# Design review: a minibinder against a phage baseplate protein

The target was a phage baseplate protein.

Target sequence: MVIGMCRKTGRTITGWDQFISRVTQVMTTYISARNKVRGFGSQLPATLSLNTNNATLALIQTYAMGAFMNPSNGLEDFEPSRVVAERTQNGTSVTFYGKWNGRVVDPFTIELPQAA

Starting binder sequence: SDYSPKAQRRIFKIIFAKARELGGKELTDDEVLDLMRKGIAEEKDEELKSDLSELYKPYKAVAEERKRNN

Predicted complex (target, then binder):
Amino acid sequence: MVIGMCRKTGRTITGWDQFISRVTQVMTTYISARNKVRGFGSQLPATLSLNTNNATLALIQTYAMGAFMNPSNGLEDFEPSRVVAERTQNGTSVTFYGKWNGRVVDPFTIELPQAA
Amino acid sequence: SDYSPKAQRRIFKIIFAKARELGGKELTDDEVLDLMRKGIAEEKDEELKSDLSELYKPYKAVAEERKRNN
């Protein structure tokens, strides 16, 4: 088990905690099609106003997978093999499977809040 | 709910290539669906073609939902 997320303290962020912070920022920062070529972020924020049904979850999974393919996101240390999105009481959880720095890691989850 | 990662990456490449070709123009839902249909029709790998067809369904469903919300 890696050291848990240290975001709350804002202190020395390990490579894993720093990586989780980068993924979270990408998945919560909107990028329009105009900025996809040069910009930071993902299409995930555009899904947060939709009803959380199976179709929306499928788009969330696909947009999250695509976000790793955008070189401006700085996520090249992770090779995703699978992304699963599930509805939760407070929004949507997105779980990532894959290799970090060439080694298989335990799946990790990012929470996306429900849009207001 | 479990979609092929290879198909997910292929859809991103198709959409990204078109957005880049158009100078970053935001594609409408209909344009995205048309690109997906073309990509499916041209795909020769039958397994990938099937996986792409499964991804088309939720993209179409969301497009229809957005249309109702306008």

Every structure and every effect on binding described here came from computation, and none was measured in an experiment.

## Tyr3 to Val

The starting design served as the template, the design against which a variant was compared. Binder Tyr3, which lay in the N-terminal loop against target Ala58, was changed to Val. The predicted binding outlook was negative. The variant could not be placed reliably on the target, but valine may have been too short to cover Ala58.

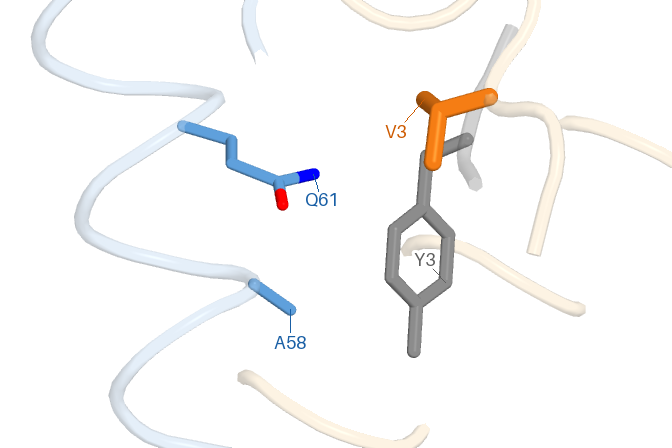
Tyr3 to Val, overlaid on the template's pose, with the old side chain in gray, the new one in orange, and target Ala58 and Gln61 in blue. Each close-up shows one of several predicted models, with close polar atoms joined by dashes; only those that persist from model to model count as bonds in the text.

## Phe16 to Val

Phe16, in the binder's first helix, had no consistent contact with the target. The Val variant probably bound less strongly, according to the prediction, and was set aside. Its position on the target was uncertain, and the contacts did not explain the loss.

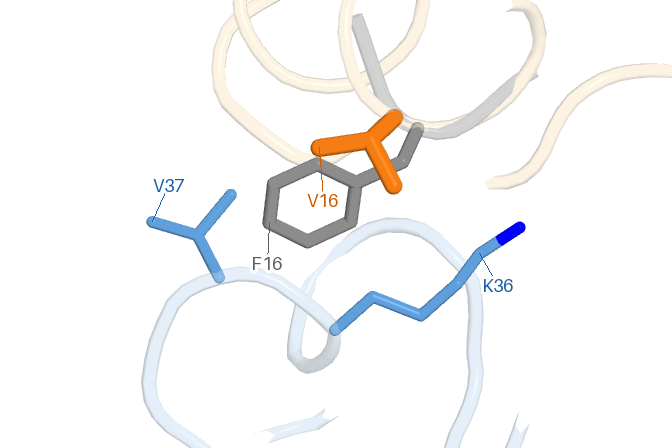
Phe16 to Val, overlaid on the template's pose, with target Lys36 and Val37.

## Val62 to Met

Val62, in the binder's third helix, rested against target Ala55 and Leu59. One would have expected the Met variant to bind more weakly than the template. No dependable complex emerged, though the longer side chain may have crowded a spot that suited compact valine.

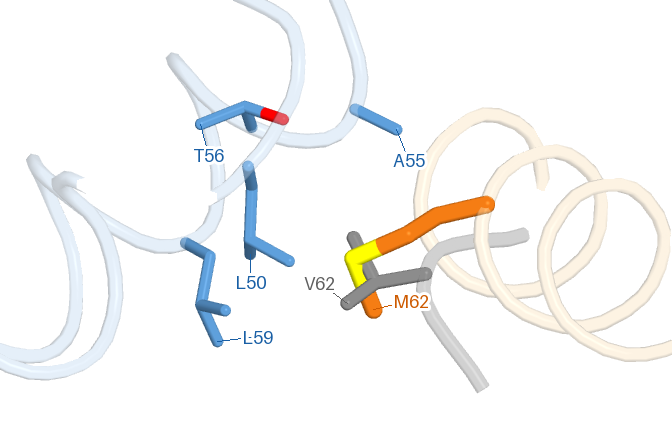
Val62 to Met, with target Leu50, Ala55, Thr56 and Leu59.

## Gln8 to Val

Binder Gln8, in the first helix, lay against target Thr62 and Met65 and hydrogen-bonded to that threonine. Replacing it with Val was predicted to hinder binding. The new contacts were unresolved. Short, branched valine plausibly lacked glutamine's reach, and it is also less favorable in a helix.

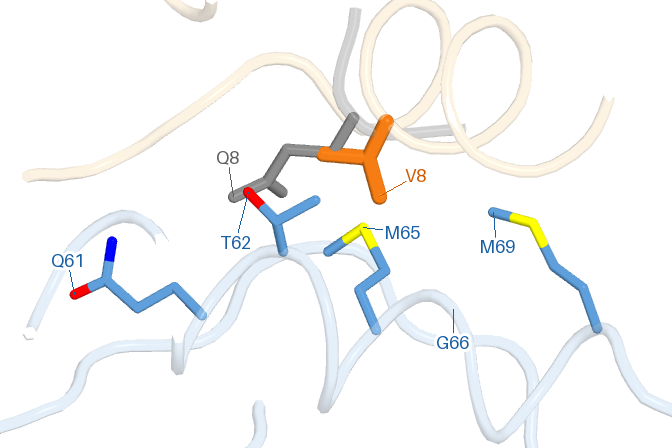
Gln8 to Val, with target Gln61, Thr62, Met65, Gly66 and Met69.

## Tyr59 to Met

Binder Tyr59, in the third helix, covered target Leu59 and Thr62. With Met in its place, the computed outlook for binding was unfavorable. The variant settled into no clear binding mode, perhaps because a flexible chain could not supply the broad, rigid face of a ring.

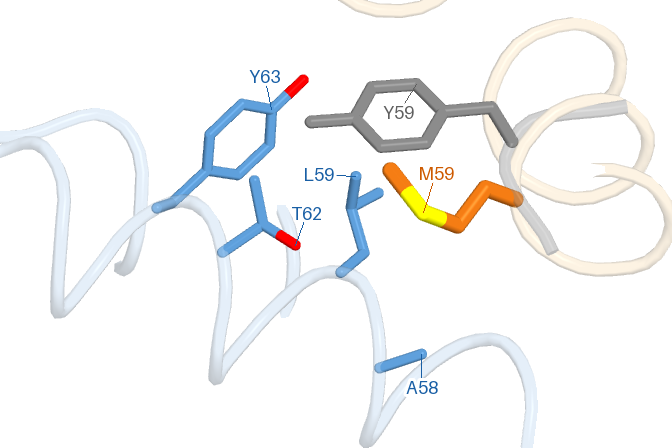
Tyr59 to Met, with target Ala58, Leu59, Thr62 and Tyr63.

## Glu26 to Ile

From a binder loop, Glu26 hydrogen-bonded to target Tyr30 and touched target Ala33, both also loop residues. The Ile variant was predicted to bind less strongly. Its placement was doubtful, but an isoleucine side chain cannot form that hydrogen bond, which may account for the result.

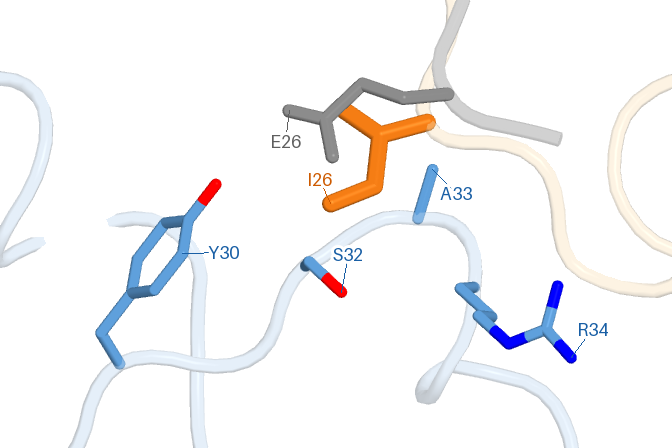
Glu26 to Ile, overlaid on the template's pose, with target Tyr30, Ser32, Ala33 and Arg34.

## Leu55 to Pro

Binder Leu55, in the third helix, only grazed target Thr62. The Pro variant was expected to hold the target more weakly than the template did. It yielded no trustworthy arrangement. Proline lacks the backbone amide hydrogen that a helix relies on, so it may have distorted the segment carrying binder Tyr59 and Val62.

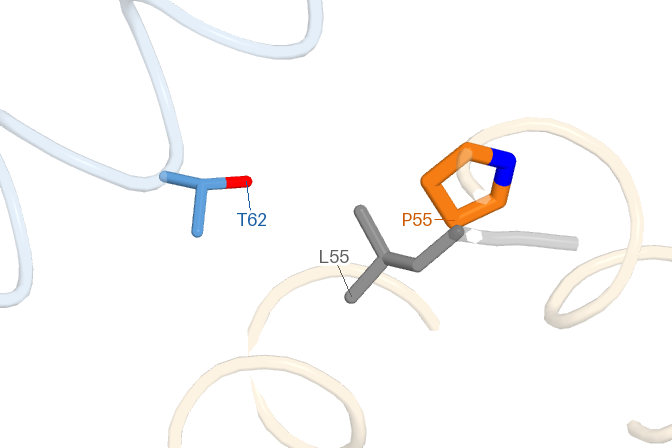
Leu55 to Pro, with target Thr62.

## Asp2 to Asn

Asp2, in the binder's N-terminal loop, formed a salt bridge with target Arg82. For this binder, Asn at that position hindered predicted binding. The bound geometry remained unclear, but asparagine is nearly the same shape as aspartate, so the missing negative charge was the likely cause.

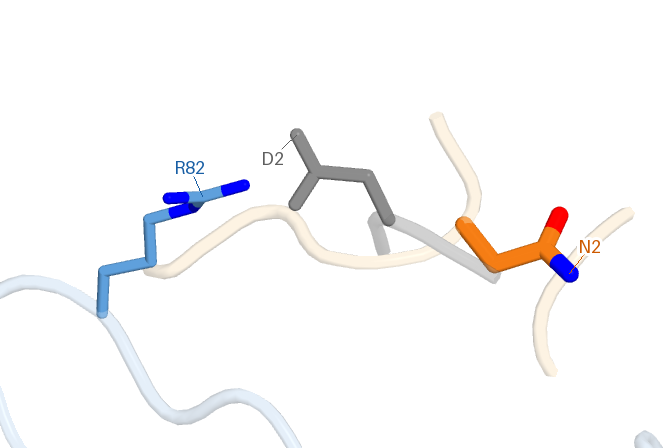
Asp2 to Asn, overlaid on the template's pose, with target Arg82.

## Val62 to Ala

Binder Val62, seated against target Ala55 and Leu59, was next changed to Ala. The modelled binding outlook was negative. No contacts could be assigned with confidence. Since both a longer and a shorter side chain fared worse, the site appeared to prefer something of valine's size.

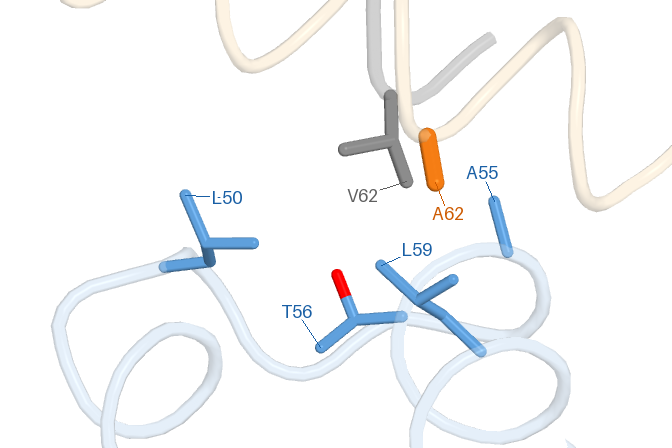
Val62 to Ala, with target Leu50, Ala55, Thr56 and Leu59.

## Gln8 to Tyr

Tyr replaced binder Gln8, which touched target Met65 and hydrogen-bonded to target Thr62. By the computation, this variant probably bound less strongly. It had no well-defined position on the target, and the rigid ring may have fitted poorly where a slender side chain had been.

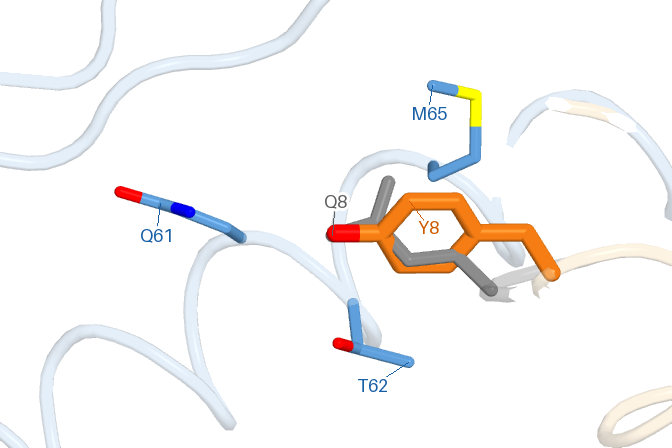
Gln8 to Tyr, overlaid on the template's pose, with target Gln61, Thr62 and Met65.

## Arg9 to Glu

Binder Arg9, in the first helix, lay along target Met65 and Met69. One would have expected weaker binding from the Glu variant, so the starting design remained the template. The complex was too uncertain to interpret. Arginine's long aliphatic stem may have suited the methionines better than a shorter acid did, although the charge reversal could also have mattered.

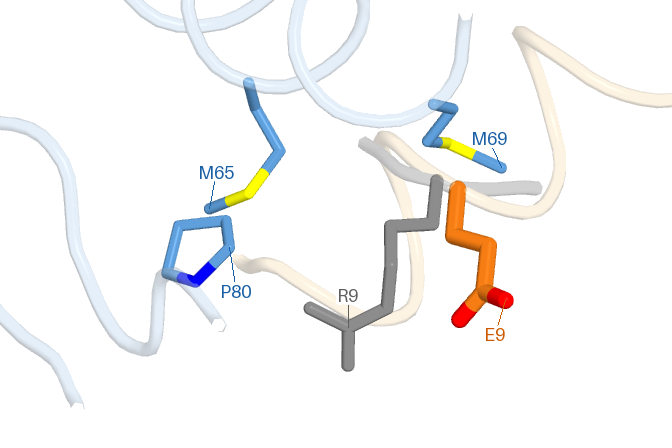
Arg9 to Glu, overlaid on the template's pose, with target Met65, Met69 and Pro80.

## Tyr59 to Phe

This replacement removed the hydroxyl from binder Tyr59, whose side chain met target Leu59 and Thr62. It was predicted to help binding greatly, and the variant became the template. Phe59 kept those contacts and also reached target Tyr63. Burying a hydroxyl without a partner is costly, so the plain ring probably settled more easily onto this largely nonpolar patch.

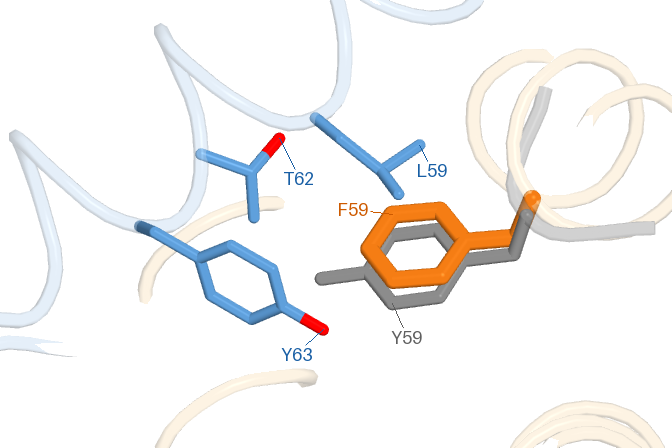
Tyr59 to Phe, with target Leu59, Thr62 and Tyr63.

## Ile11 to Val

Binder Ile11, in the first helix, made no persistent contact with the target. The predicted binding outlook for Val was positive, and it joined Phe59 in the template. Val11 rested on target Thr62, while binder Gln8 lost its hydrogen bond to that residue. The smaller side chain may have let the helix sit more snugly, and the hydrogen bond appeared dispensable.

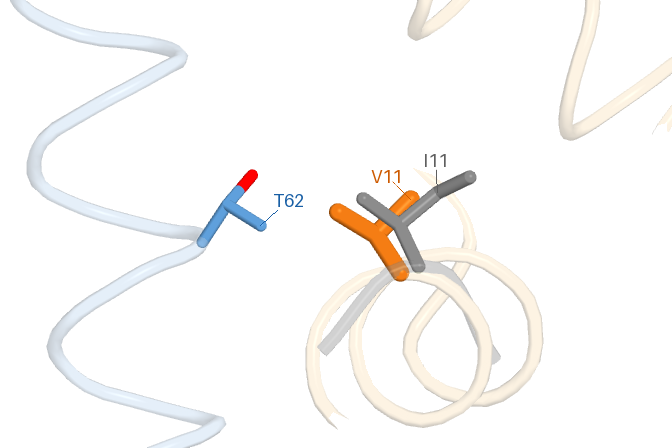
Ile11 to Val, with target Thr62.

## Ala61 to Val

Binder Ala61, in the third helix, just brushed target Ala55. The Val variant was predicted to bind about as strongly as the template and was not carried forward. Val61 made fuller contact with Ala55, which suggested that extra packing at this spot was worth little.

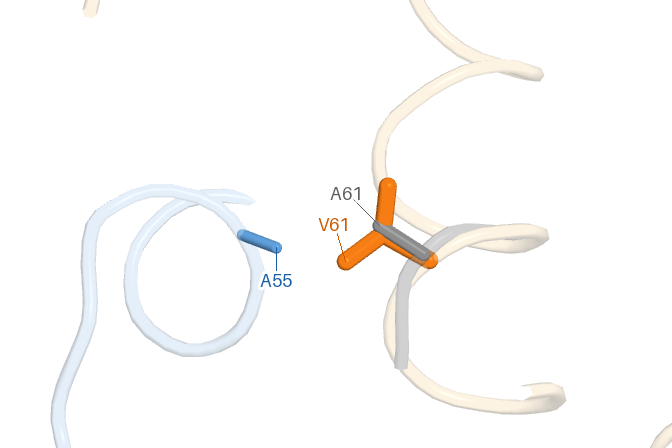
Ala61 to Val, with target Ala55.

## Phe59 to Ile

Binder Phe59 lay across target Leu59, Thr62 and Tyr63. The Ile variant was expected to bind far more weakly than the template, so Phe stayed. Ile59 reached only target Leu59. Elsewhere, binder Pro5 lost touch with target Met65, and binder Gln8 regained its hydrogen bond to target Thr62. Taken with the Met variant, this implied that the position needed an aromatic ring and that hydrophobicity alone was insufficient.

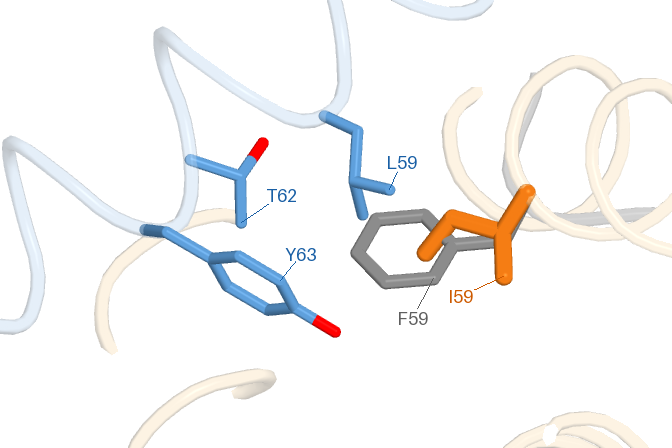
Phe59 to Ile, with target Leu59, Thr62 and Tyr63.

## Gln8 to Tyr alongside Val11 and Phe59

In this template, binder Gln8 touched target Thr62 and Met65 without a hydrogen bond. Replacing it with Tyr severely hindered modelled binding, and Gln was retained. Tyr8 kept those contacts and added both packing and a hydrogen bond with target Gln61. However, binder Phe12 lost target Asn70, and binder Phe59 lost target Tyr63. The bulky ring seemed to gain its local contacts by displacing more valuable ones.

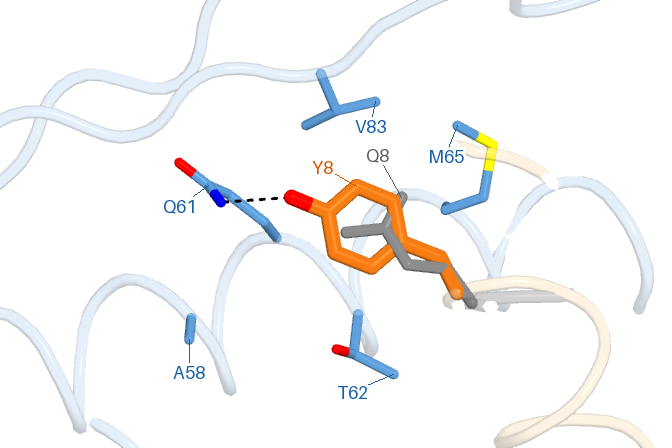
Gln8 to Tyr, with target Ala58, Gln61, Thr62, Met65 and Val83.

## Phe12 to Met

Binder Phe12, in the first helix, covered target Gly66, Met69 and Asn70. The computed binding outlook for Met was favorable, and this variant became the template. Met12 kept Gly66 and Met69 and exchanged Asn70 for target Thr62 and Tyr63. Binder Phe16 now also met Gly66 and Met69, whereas binder Pro5 left target Met65 and binder Val11 left Thr62. Flexible methionine probably followed the hollow at the glycine more closely, and may have made room for Phe16.

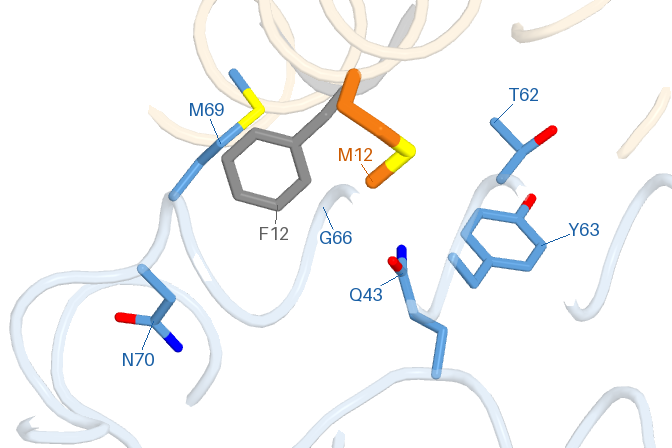
Phe12 to Met, with target Gln43, Thr62, Tyr63, Gly66, Met69 and Asn70.

## Met12 to Gly

Binder Met12 spanned target Thr62, Tyr63, Gly66 and Met69. The Gly variant was predicted to bind far less strongly, and Met was kept. Gly12 only skimmed Thr62 and Gly66. Binder Phe16 traded Gly66 for target Asn70, and binder Glu26 lost its hold on target Tyr30 and Ala33. New contacts from binder Val11 to Thr62 and binder Ile15 to Tyr63 did not compensate. Removing the side chain likely left a gap in the interface, and glycine may also have loosened the helix.

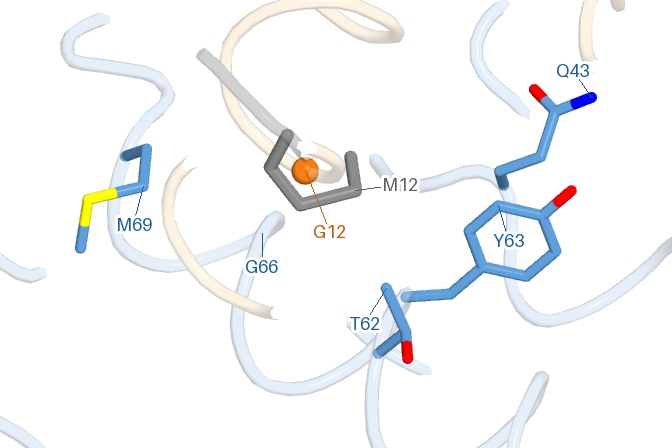
Met12 to Gly, with target Gln43, Thr62, Tyr63, Gly66 and Met69.

## Ile11 to Val, Phe12 to Met and Tyr59 to Phe together

The highest-ranked design of the series carried these three replacements and was predicted to bind far better than the starting design.

Final binder sequence: SDYSPKAQRRVMKIIFAKARELGGKELTDDEVLDLMRKGIAEEKDEELKSDLSELYKPFKAVAEERKRNN

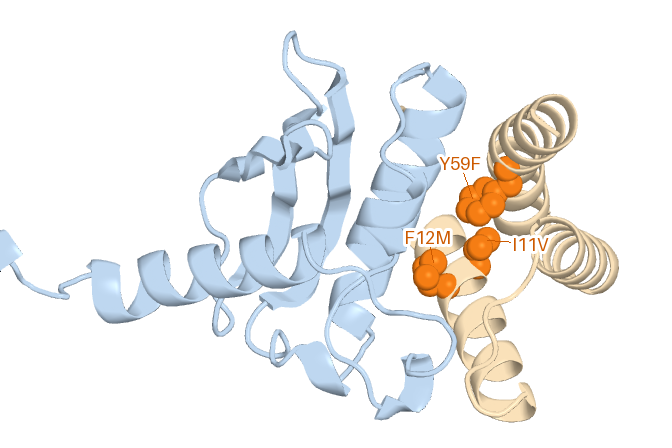
The whole final complex, with the target in pale blue, the binder in pale orange and the side chains that differ from the start as orange spheres.

## What the predictions favored

The predictions favored close, mostly nonpolar packing along the target's helical surface from Ala55 to Met69, with binder positions 59 and 12 at the center. Position 59 did best with Phe, an aromatic ring without a hydroxyl, against target Leu59, Thr62 and Tyr63. Position 12 did best with long, flexible Met across target Gly66, with binder Phe16 beside it. Val was preferred to Ile at binder position 11, although it no longer packed against the target in the final design.

Around that center, the favored binder residues were slender Gln8 on target Thr62 and Met65, long Arg9 on target Met65 and Met69, aromatic Tyr3 on target Ala58, and compact Val62 on target Ala55 and Leu59. In the binder's loops, the predictions favored acidic Asp2 opposite target Arg82 and a hydrogen-bonding Glu26 opposite target Tyr30. Except for Gln8, these preferences rested on variants with uncertain bound structures, so their explanations were more tentative.

The replacements to avoid, as predicted, were nonaromatic residues at binder position 59, Gly at 12, Val at 16, Tyr or Val at 8, Met or Ala at 62, and Pro at 55. An added hydrogen bond did not rescue predicted binding when the packing at positions 12 or 59 was disturbed.